# Antibody Fv substitutions against ribosomal protein bL12

Target, large ribosomal subunit protein bL12: MANLEKLVEDLSALTVLEAAELSKMLEEKWGVSAAAPVAVAAAPAAGGGEAAPAGEEQTEFTVVLTAGGDKKINVIKEVRGVRPDLGLKEAKDLVEGAPQNVKENVSKQEAEEIKKKLEEAGASVQIK

Starting Fv, with heavy (HC) and light (LC) chains each numbered sequentially: VH: EVQLVQSGAEVKKPGASVKVSCKASGYTFTDYTMHWVRQAPGQGLEWIGGIILGNGEAYYRRKFQGRVTMTADTSTSTVYMELSSLRSEDTAVYYCARNLGISSTVELVAEYWGQGTLVTVSS VL: DVQVTQSPSSLSASVGDRVTITCRSSQSAQDDDGFDILSWYLHKPGKAPQLLIYDADIRASGVPDRFSGSGSGTDFTLTISSLQPEDFATYYCLQSSDDTNTFGQGTKVEIK

Predicted structure:
């Protein structure tokens, strides 16, 4: 068993930046998110049973590009920024093939930010 | 996590060939293009070529055409670059690099790089 | 052959300075759809290159917002708004096409 008291001392000596880096390293090593034990944004089954759903808000959203508009270059650039896992050709194909999902399983705040950026670039966007 | 681990340093004589390997892990190997870039001492970066792993097509910078071959082994997730007819000016650090996003072209947008392999060509 | 020329070839600067590096290509970097296929890399001796900017003006993930790219066609600029100690390095632009990639000769940014 590790010496927990010494570990506490060592961790208490870290700067804020060092503590943040350590947290990231531990998340990677353990294969979890720091928020994973918290059921705040959990799927409906996360409670091991029933939640009282009265007033429950949707927590995961999908940003749908419904049309690329007249200024597809700007829309494609915004899509690449939101989806850096896409190459340029793949992002062009996504916008040209609208309606298409741009990003799934995001928070309401992130979905609205993405929608705003895409609409400012000239796209038509729906959040579902 | 994405990792690219290259083979070790090589010392070669002029006229020989060298084959450098780049073992990839942490992603779907065949979704991406792998590139090779070198830097000779006191020189800038130079793109050598790339291989589109989805279809196995390789593209080479014109000055290397005929001297370079890029291949891949999907069972080991390893890309190889072989450079033949070595000259002293081929002395360089050679890097493999993977594109940022899923790619079906040889456009270089390299987010992930190997550690580099020193190839020394001397008589 | 595409020629890509950076200016200046080297410069000396102090922490906090604004640094501007230009990149000029002998052929347009635009593809058929009007995208500027140009990227910027940072390179330090003994380390692998680091992607800073792609598509002329998109910052790669984790790159600080003091780095910005601009330009179109044949003329491009990398700007570092307030130089930090970790920014002393050699910077490369890269012009890309369907079948080839061409680095500029590099711009060395040294501490004054």
């Amino acid at each position: 068993m590790a010496n927990l008291e010494k570990l506490v001392e060592d961790l208490s000596a870290l700067t804020v930046l060092e503590a943040a880096e350590l947290s990231k390293m531990l998340e990677e090593k353990w294969g979890v998110s720091a928020a994973a034990p918290v059921a705040v944004a959990a799927a409906p089954a996360a409670g091991g049973g029933e939640a009282a759903p009265a007033g429950e808000e949707q927590t995961e959203f999908t940003v749908v590009l419904t049309a690329g508009g007249d200024k597809k270059i700007n829309v494609i650039k915004e899509v690449r920024g939101v989806r850096p896992d896409l190459g340029l050709k793949e992002a062009k194909d996504l916008v040209e093939g609208a309606p298409q999902n741009v990003k799934e399983n995001v928070s309401k705040q992130e979905a609205e930010e993405i929608k705003k950026k895409l609409e400012e670039a000239g796209a038509s966007v729906q959040i579902k | 996590e994405v990792q690219l681990v290259q083979s070790g340093a090589e010392v070669k004589k002029p006229g020989a060939s060298v084959k450098v390997s780049c073992k990839a892990s942490g992603y779907t190997f065949t979704d991406y293009t792998m590139h090779w870039v070198r830097q000779a001492p006191g020189q800038g970066l130079e793109w050598i070529g790339g291989i589109i792993l989805g279809n196995g097509e390789a593209y080479y910078r014109r000055k290397f055409q005929g001297r370079v071959t890029m291949t891949a082994d999907t069972s080991t997730s390893t890309v190889y670059m072989e450079l033949s007819s070595l000259r002293s000016e081929d002395t360089a650090v050679y890097y493999c690099a993977r594109n940022l996003g899923i790619s079906s072209t040889v456009e270089l947008v390299a987010e992930y790089w190997g550690q580099g392999t020193l190839v020394t060509v001397s008589s | 052959d595409v020629q890509v020329t950076q200016s200046p070839s080297s410069l000396s600067a102090s922490v906090g300075d604004r640094v501007t590096i230009t990149c000029r290509s002998s052929q347009s970097a635009q593809d058929d759809d009007g995208f500027d296929i140009l990227s910027w890399y940072l390179h330090k001796p003994g380390k692998a290159p680091q992607l800073l900017i792609y598509d002329a003006d998109i910052r790669a993930s984790g790159v600080p917002d003091r780095f910005s790219g601009s330009g179109s066609g044949t003329d491009f600029t990398l700007t570092i708004s307030s130089l930090q100690p970790e920014d002393f390095a050699t910077y490369y632009c890269l012009q890309s096409s369907d079948d080839t990639n061409t680095f500029g000769q590099g711009t060395k940014v040294e501490i004054k």

Every structure and binding outcome described here came from computation rather than experiment.

## Trial 1: HC A58T, N99D and LC F35L, I58L

Predicted binding by the variant with HC A58T, N99D and LC F35L, I58L trailed that of the starting design. LC Phe35 had rested against target Ile73, Ile76, Lys77, Leu88 and Lys92, and LC Ile58 against Lys77, while neither HC residue had a stable contact. The smaller Leu35 may have covered that patch less well, but the variant could not be placed reliably on the target.

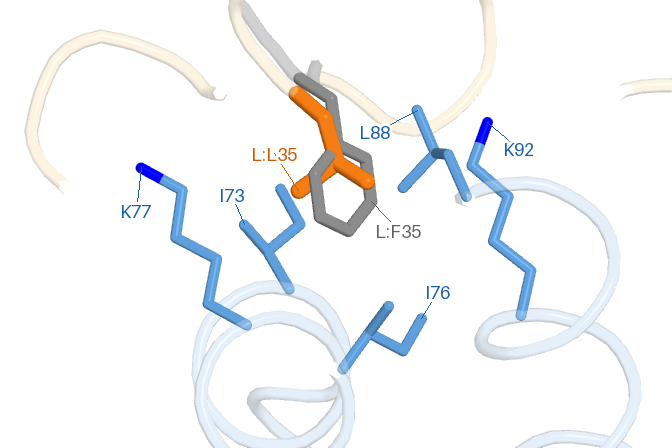
LC F35L overlaid on the earlier pose, with the old side chain gray, the new one orange and target Ile73, Ile76, Lys77, Leu88 and Lys92 blue. Each close-up shows one of several predicted models, with close polar atoms joined by dashes; the text goes by what most predictions agree on, which may be fewer bonds.

## Trial 2: HC I102R and LC I58L

For HC I102R with LC I58L, predicted binding was higher, and this became the best design so far. HC Arg102 kept the isoleucine's backbone hydrogen bonds to target Asp85 and Gly87 and added a salt bridge to Asp85, which probably outweighed repulsion from nearby target Arg83. LC Leu58 lay against target Lys77 as isoleucine had, and LC Asp55 gained a backbone hydrogen bond to that lysine. Either substitution could have contributed.

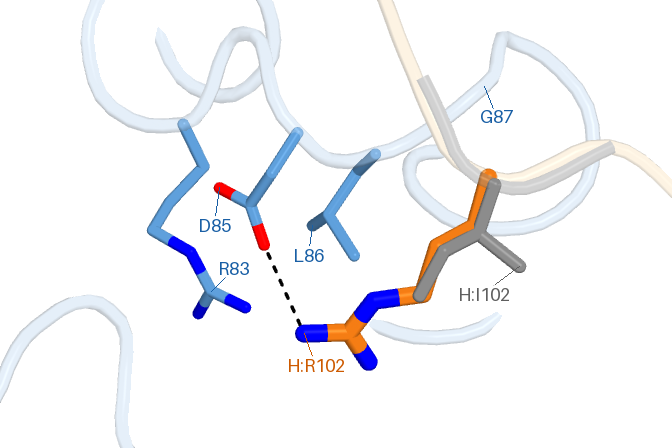
HC I102R with target Arg83, Asp85, Leu86 and Gly87.

## Trial 3: HC R102S and LC D55R

Relative to the best design so far, HC R102S with LC D55R made the modelled interaction much weaker. No dependable binding mode emerged. Serine could not replace the salt bridge from HC Arg102 to target Asp85, and LC Arg55 put a positive charge where aspartate had paired with target Arg80, plausibly turning attraction into repulsion.

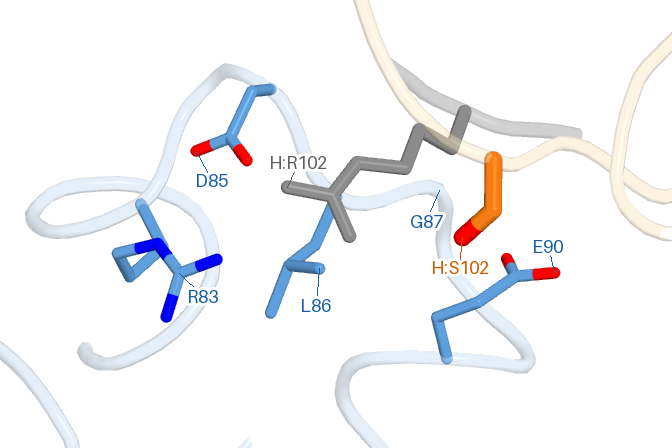
HC R102S with target Arg83, Asp85, Gly87 and Glu90.

## Trial 4: HC G101R and LC D33F, F35Q, Y54Q

Computed binding by the variant with HC G101R and LC D33F, F35Q, Y54Q fell far behind that of the best design so far. Its placement was uncertain. LC Asp33 had formed a salt bridge with target Lys92, LC Phe35 had covered the patch around target Ile73, and LC Tyr54 had leaned on target Arg80 and hydrogen-bonded to its backbone. Losing the charge and both original rings probably stripped away too much, and HC Arg101 may have crowded the target loop.

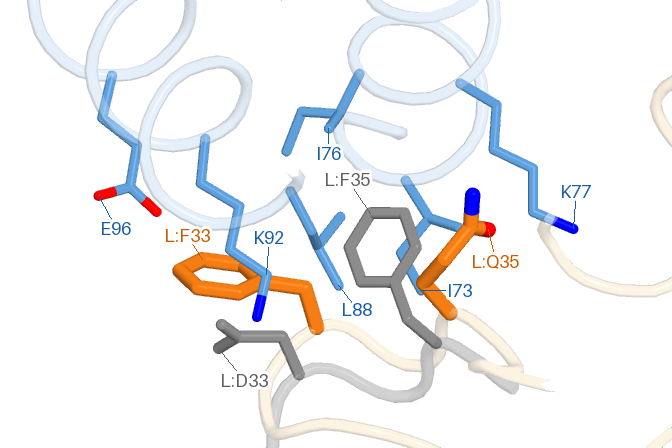
LC F35Q and D33F overlaid on the earlier pose, with target Ile73, Lys77, Leu88, Lys92 and Glu96.

## Trial 5: HC G101W, R102L and LC D31W

For HC G101W, R102L and LC D31W, expected binding was far lower than for the best design so far. The complex could not be modelled with confidence. Hydrophobic residues replaced two salt-bridge partners: HC Arg102 for target Asp85, and LC Asp31 for target Lys92. HC Gly101 had skimmed the target loop from Pro84 to Gly87, where tryptophan may not have fitted.

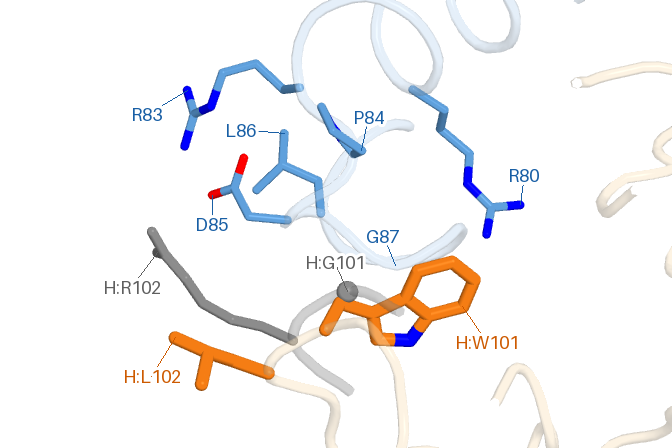
HC G101W and R102L with target Arg80 and Arg83 through Gly87.

## Trial 6: HC V109P and LC T100H

Relative to the best design so far, HC V109P with LC T100H made the predicted interaction stronger, and both were carried forward. HC residue 109 only grazed target Arg80 before and after, and LC residue 100 had no lasting contact in either form. Elsewhere, HC Arg102 settled against target Glu90 and formed a salt bridge with it. Proline restricts the backbone and may have adjusted CDR-H3, although its effect was not separated from the histidine's.

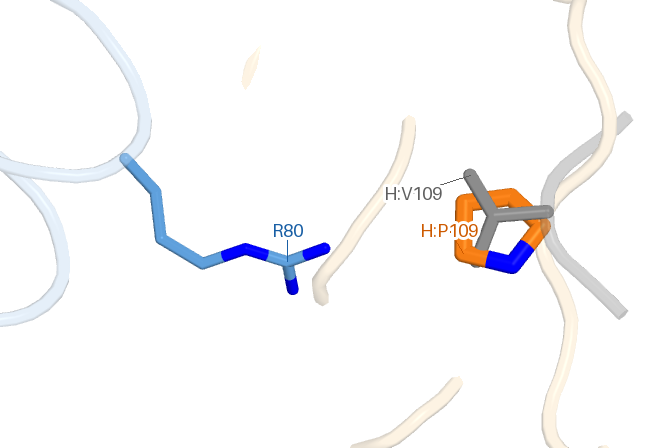
HC V109P with target Arg80, the old binder overlaid on the new pose.

## Trial 7: HC R102S and LC D33N, Y54A

Predicted binding by the variant with HC R102S and LC D33N, Y54A trailed that of the best design so far by a wide margin. No reliable complex was obtained. The likely costs were the salt bridges from HC Arg102 to target Asp85 and Glu90, the one from LC Asp33 to target Lys92, and the LC Tyr54 ring against target Arg80.

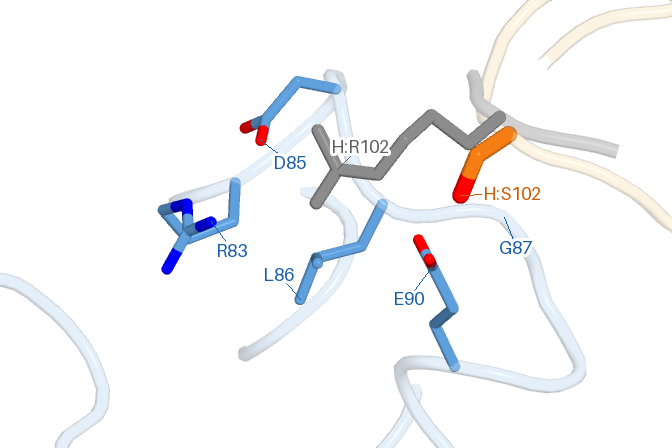
HC R102S overlaid on the earlier pose, with target Arg83, Asp85, Gly87 and Glu90.

## Trial 8: HC V106L and LC D57T

For HC V106L with LC D57T, computed binding was about steady, and the best design so far was retained. LC Thr57 offered target Lys77 a hydrogen bond in place of a salt bridge, while HC residue 106 still had no stable contact. LC Leu58 reached target Arg80, but HC Arg102 let go of target Glu90 and LC Asp55 lost its backbone bond to Lys77. Gains and losses apparently cancelled.

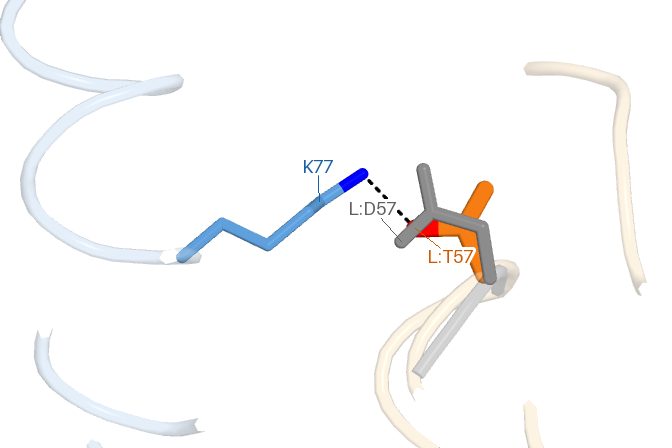
LC D57T with target Lys77, the old binder overlaid on the new pose.

## Trial 9: HC E107L and LC G34E

Relative to the best design so far, HC E107L with LC G34E made the modelled interaction weaker. HC residue 107 lost its faint contact with target Leu88, and LC Glu34 merely brushed target Ile73, as glycine had. LC Tyr54 no longer rested on target Arg80. These small shifts did not clearly explain the result.

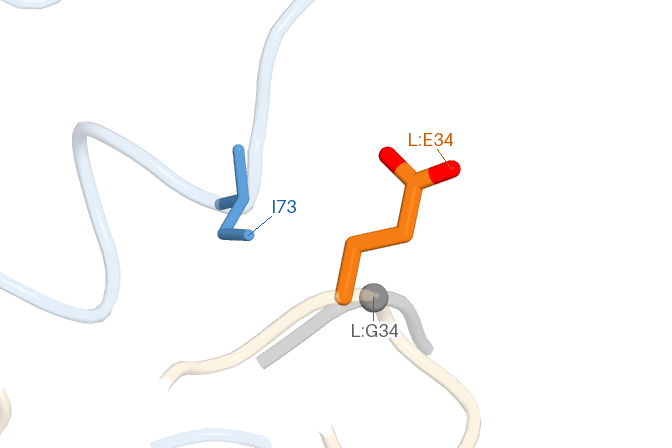
LC G34E with target Ile73.

## Trial 10: LC D31Q, L58Y

Expected binding by the LC D31Q, L58Y variant fell far short of that of the best design so far. Its position on the target was unresolved. Neutral glutamine could not keep the salt bridge from LC Asp31 to target Lys92, and tyrosine may have been too bulky where LC Leu58 had met target Lys77.

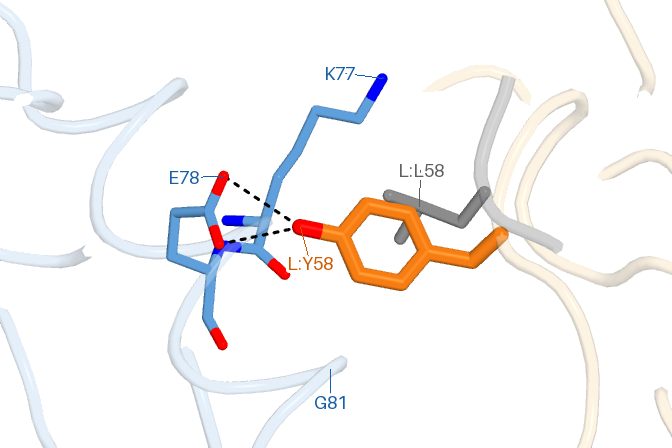
LC L58Y with target Lys77, Glu78 and Gly81.

## Trial 11: LC F35L, I37M, D57T

For LC F35L, I37M and D57T, predicted binding was higher, giving a new best design so far. LC Leu35 retained only target Ile73 and Lys77 from the phenylalanine's patch, but LC Met37 packed against target Leu88, which Ile37 had hardly reached. LC Thr57 traded the salt bridge to Lys77 for a hydrogen bond and packing, while target Arg80 gained contact with LC Leu58 and lost it with LC Tyr54.

F35L had been part of a loss in trial 1, and D57T part of a tie in trial 8. Long, flexible methionine may have filled space left by the ring, though no variant tested it alone.

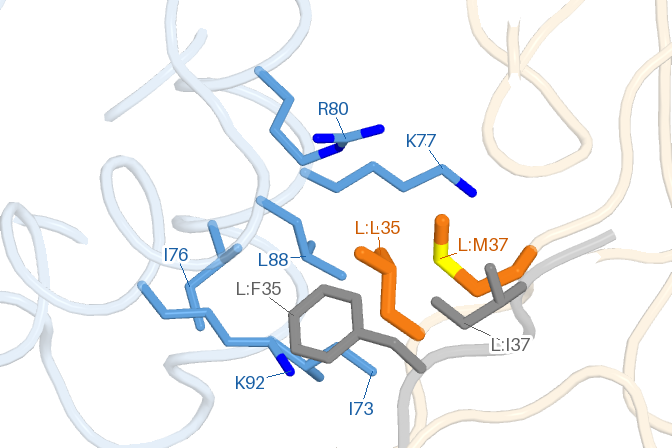
LC F35L and I37M with target Ile73, Ile76, Lys77, Arg80, Leu88 and Lys92.

## Trial 12: HC G101A and LC D31Y

Relative to the best design so far, HC G101A with LC D31Y made the computed interaction much weaker. HC Ala101 pressed on target Asp85 and Leu86, which glycine had only skimmed, and neighboring HC Arg102 lost target Glu90. LC Tyr31 exchanged the salt bridge to target Lys92 for contact with target Leu88, which LC Leu35 also reached. LC Asp32 paired with Lys92 instead, while LC Asp33 stopped packing against it. The added packing apparently did not repay the disturbed charge pairs.

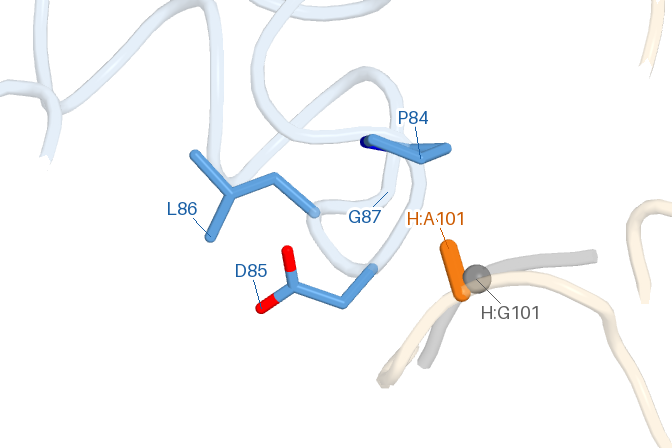
HC G101A with target Pro84, Asp85, Leu86 and Gly87.

## Trial 13: HC T105S, V106L, E111A and LC D99N

Predicted binding by the variant with HC T105S, V106L, E111A and LC D99N surpassed that of the best design so far, and all four were kept. None of these positions touched the target consistently before or after. The one new contact was a hydrogen bond from HC Glu107 to the backbone of target Leu88, suggesting an indirect effect on CDR-H3 shape that could not be assigned to one substitution.

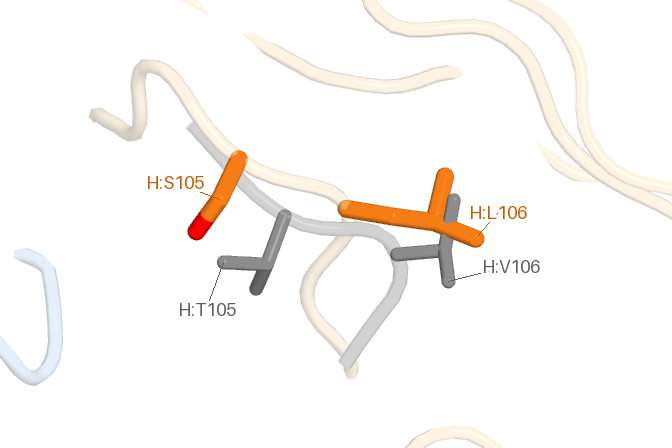
HC T105S and V106L, with no target residue near enough to draw.

## Trial 14: LC L35P, T57Y

For LC L35P and T57Y, modelled binding was lower than for the best design so far. LC Pro35 kept target Lys77 but swapped Ile73 for Leu88. LC Tyr57 still lay against Lys77, but its hydrogen bond went to target Glu78. HC Glu107 now packed against target Gly87 and Leu88, near the like-charged Glu90, while HC Arg102 lost Glu90 and LC Asp55 lost its backbone bond to Lys77. These scattered changes suggested a less favorable seating of the whole Fv.

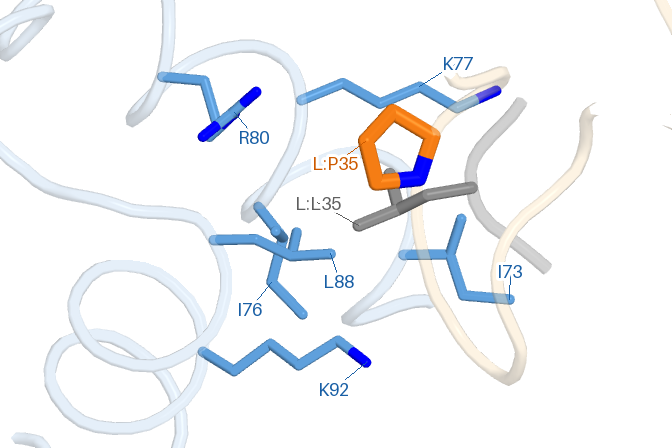
LC L35P with target Ile73, Ile76, Lys77, Arg80, Leu88 and Lys92.

## Trial 15: HC R102K and LC D31N, D55R, L58D

Relative to the best design so far, HC R102K with LC D31N, D55R, L58D made the predicted interaction far weaker. No trustworthy pose was found. The LC substitutions removed acidic partners of target Lys92 and Arg80, and put a charge where Leu58 had covered target Lys77, Arg80 and Gly81. HC Lys102 preserved the positive charge, but its adequacy could not be judged amid these changes.

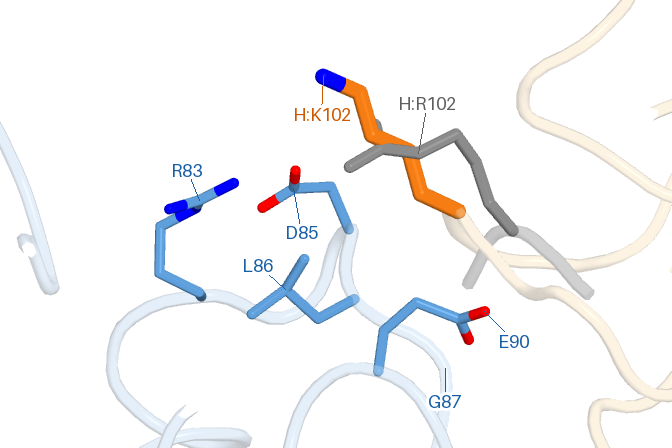
HC R102K with target Arg83, Asp85, Gly87 and Glu90.

## Trial 16: HC R102I, L106V, L108Q and LC T57D

Computed binding by the variant with HC R102I, L106V, L108Q and LC T57D lagged far behind that of the best design so far. HC Ile102 kept the backbone bonds to target Asp85 and Gly87 and still touched Glu90, but lost both salt bridges. HC Glu107 also lost its bond to target Leu88. A new hydrogen bond from HC Gln108 to target Arg80 and the restored salt bridge from LC Asp57 to target Lys77 apparently did not compensate.

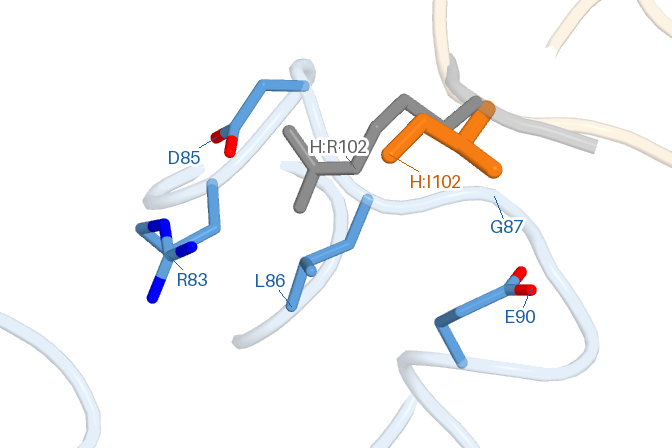
HC R102I with target Arg83, Asp85, Gly87 and Glu90.

## Final design

The best design overall came from trial 13 and was predicted to bind far better than the start, with a confidently modelled interface. It carried HC I102R, T105S, V106L, V109P and E111A, with LC F35L, I37M, D57T, I58L, D99N and T100H.

Final sequence: VH: EVQLVQSGAEVKKPGASVKVSCKASGYTFTDYTMHWVRQAPGQGLEWIGGIILGNGEAYYRRKFQGRVTMTADTSTSTVYMELSSLRSEDTAVYYCARNLGRSSSLELPAAYWGQGTLVTVSS VL: DVQVTQSPSSLSASVGDRVTITCRSSQSAQDDDGLDMLSWYLHKPGKAPQLLIYDATLRASGVPDRFSGSGSGTDFTLTISSLQPEDFATYYCLQSSDNHNTFGQGTKVEIK

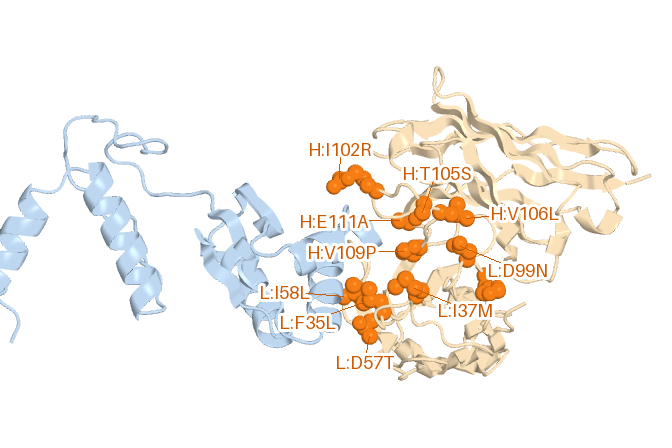
The final complex, with the target pale blue, the binder pale orange and side chains that differ from the start as orange spheres.

## What the predictions favored

The predictions favored complementary charges: arginine at HC 102 for target Asp85 and Glu90, aspartates at LC 31 and 33 for target Lys92, and aspartate at LC 55 for target Arg80. The backbone of HC 102 bonded to the target loop at Asp85 and Gly87, with HC Leu100 against target Pro84 and a glycine between them at HC 101.

On the target helices, they favored medium-sized nonpolar side chains: LC Leu35 and Met37 over Ile73, Lys77 and Leu88, and LC Leu58 over Lys77, Arg80 and Gly81. Hydrogen bonds completed the interface, from LC Thr57 to target Lys77, and from LC Tyr54 and HC Glu107 to the backbones of target Arg80 and Leu88, respectively.

The changes to avoid were neutralizing or reversing the aspartates at LC 31, 33 and 55, replacing HC Arg102 or LC Tyr54, and enlarging HC Gly101. Every variant that did so was predicted to bind far worse, although each carried several substitutions, so the individual costs remained inferences.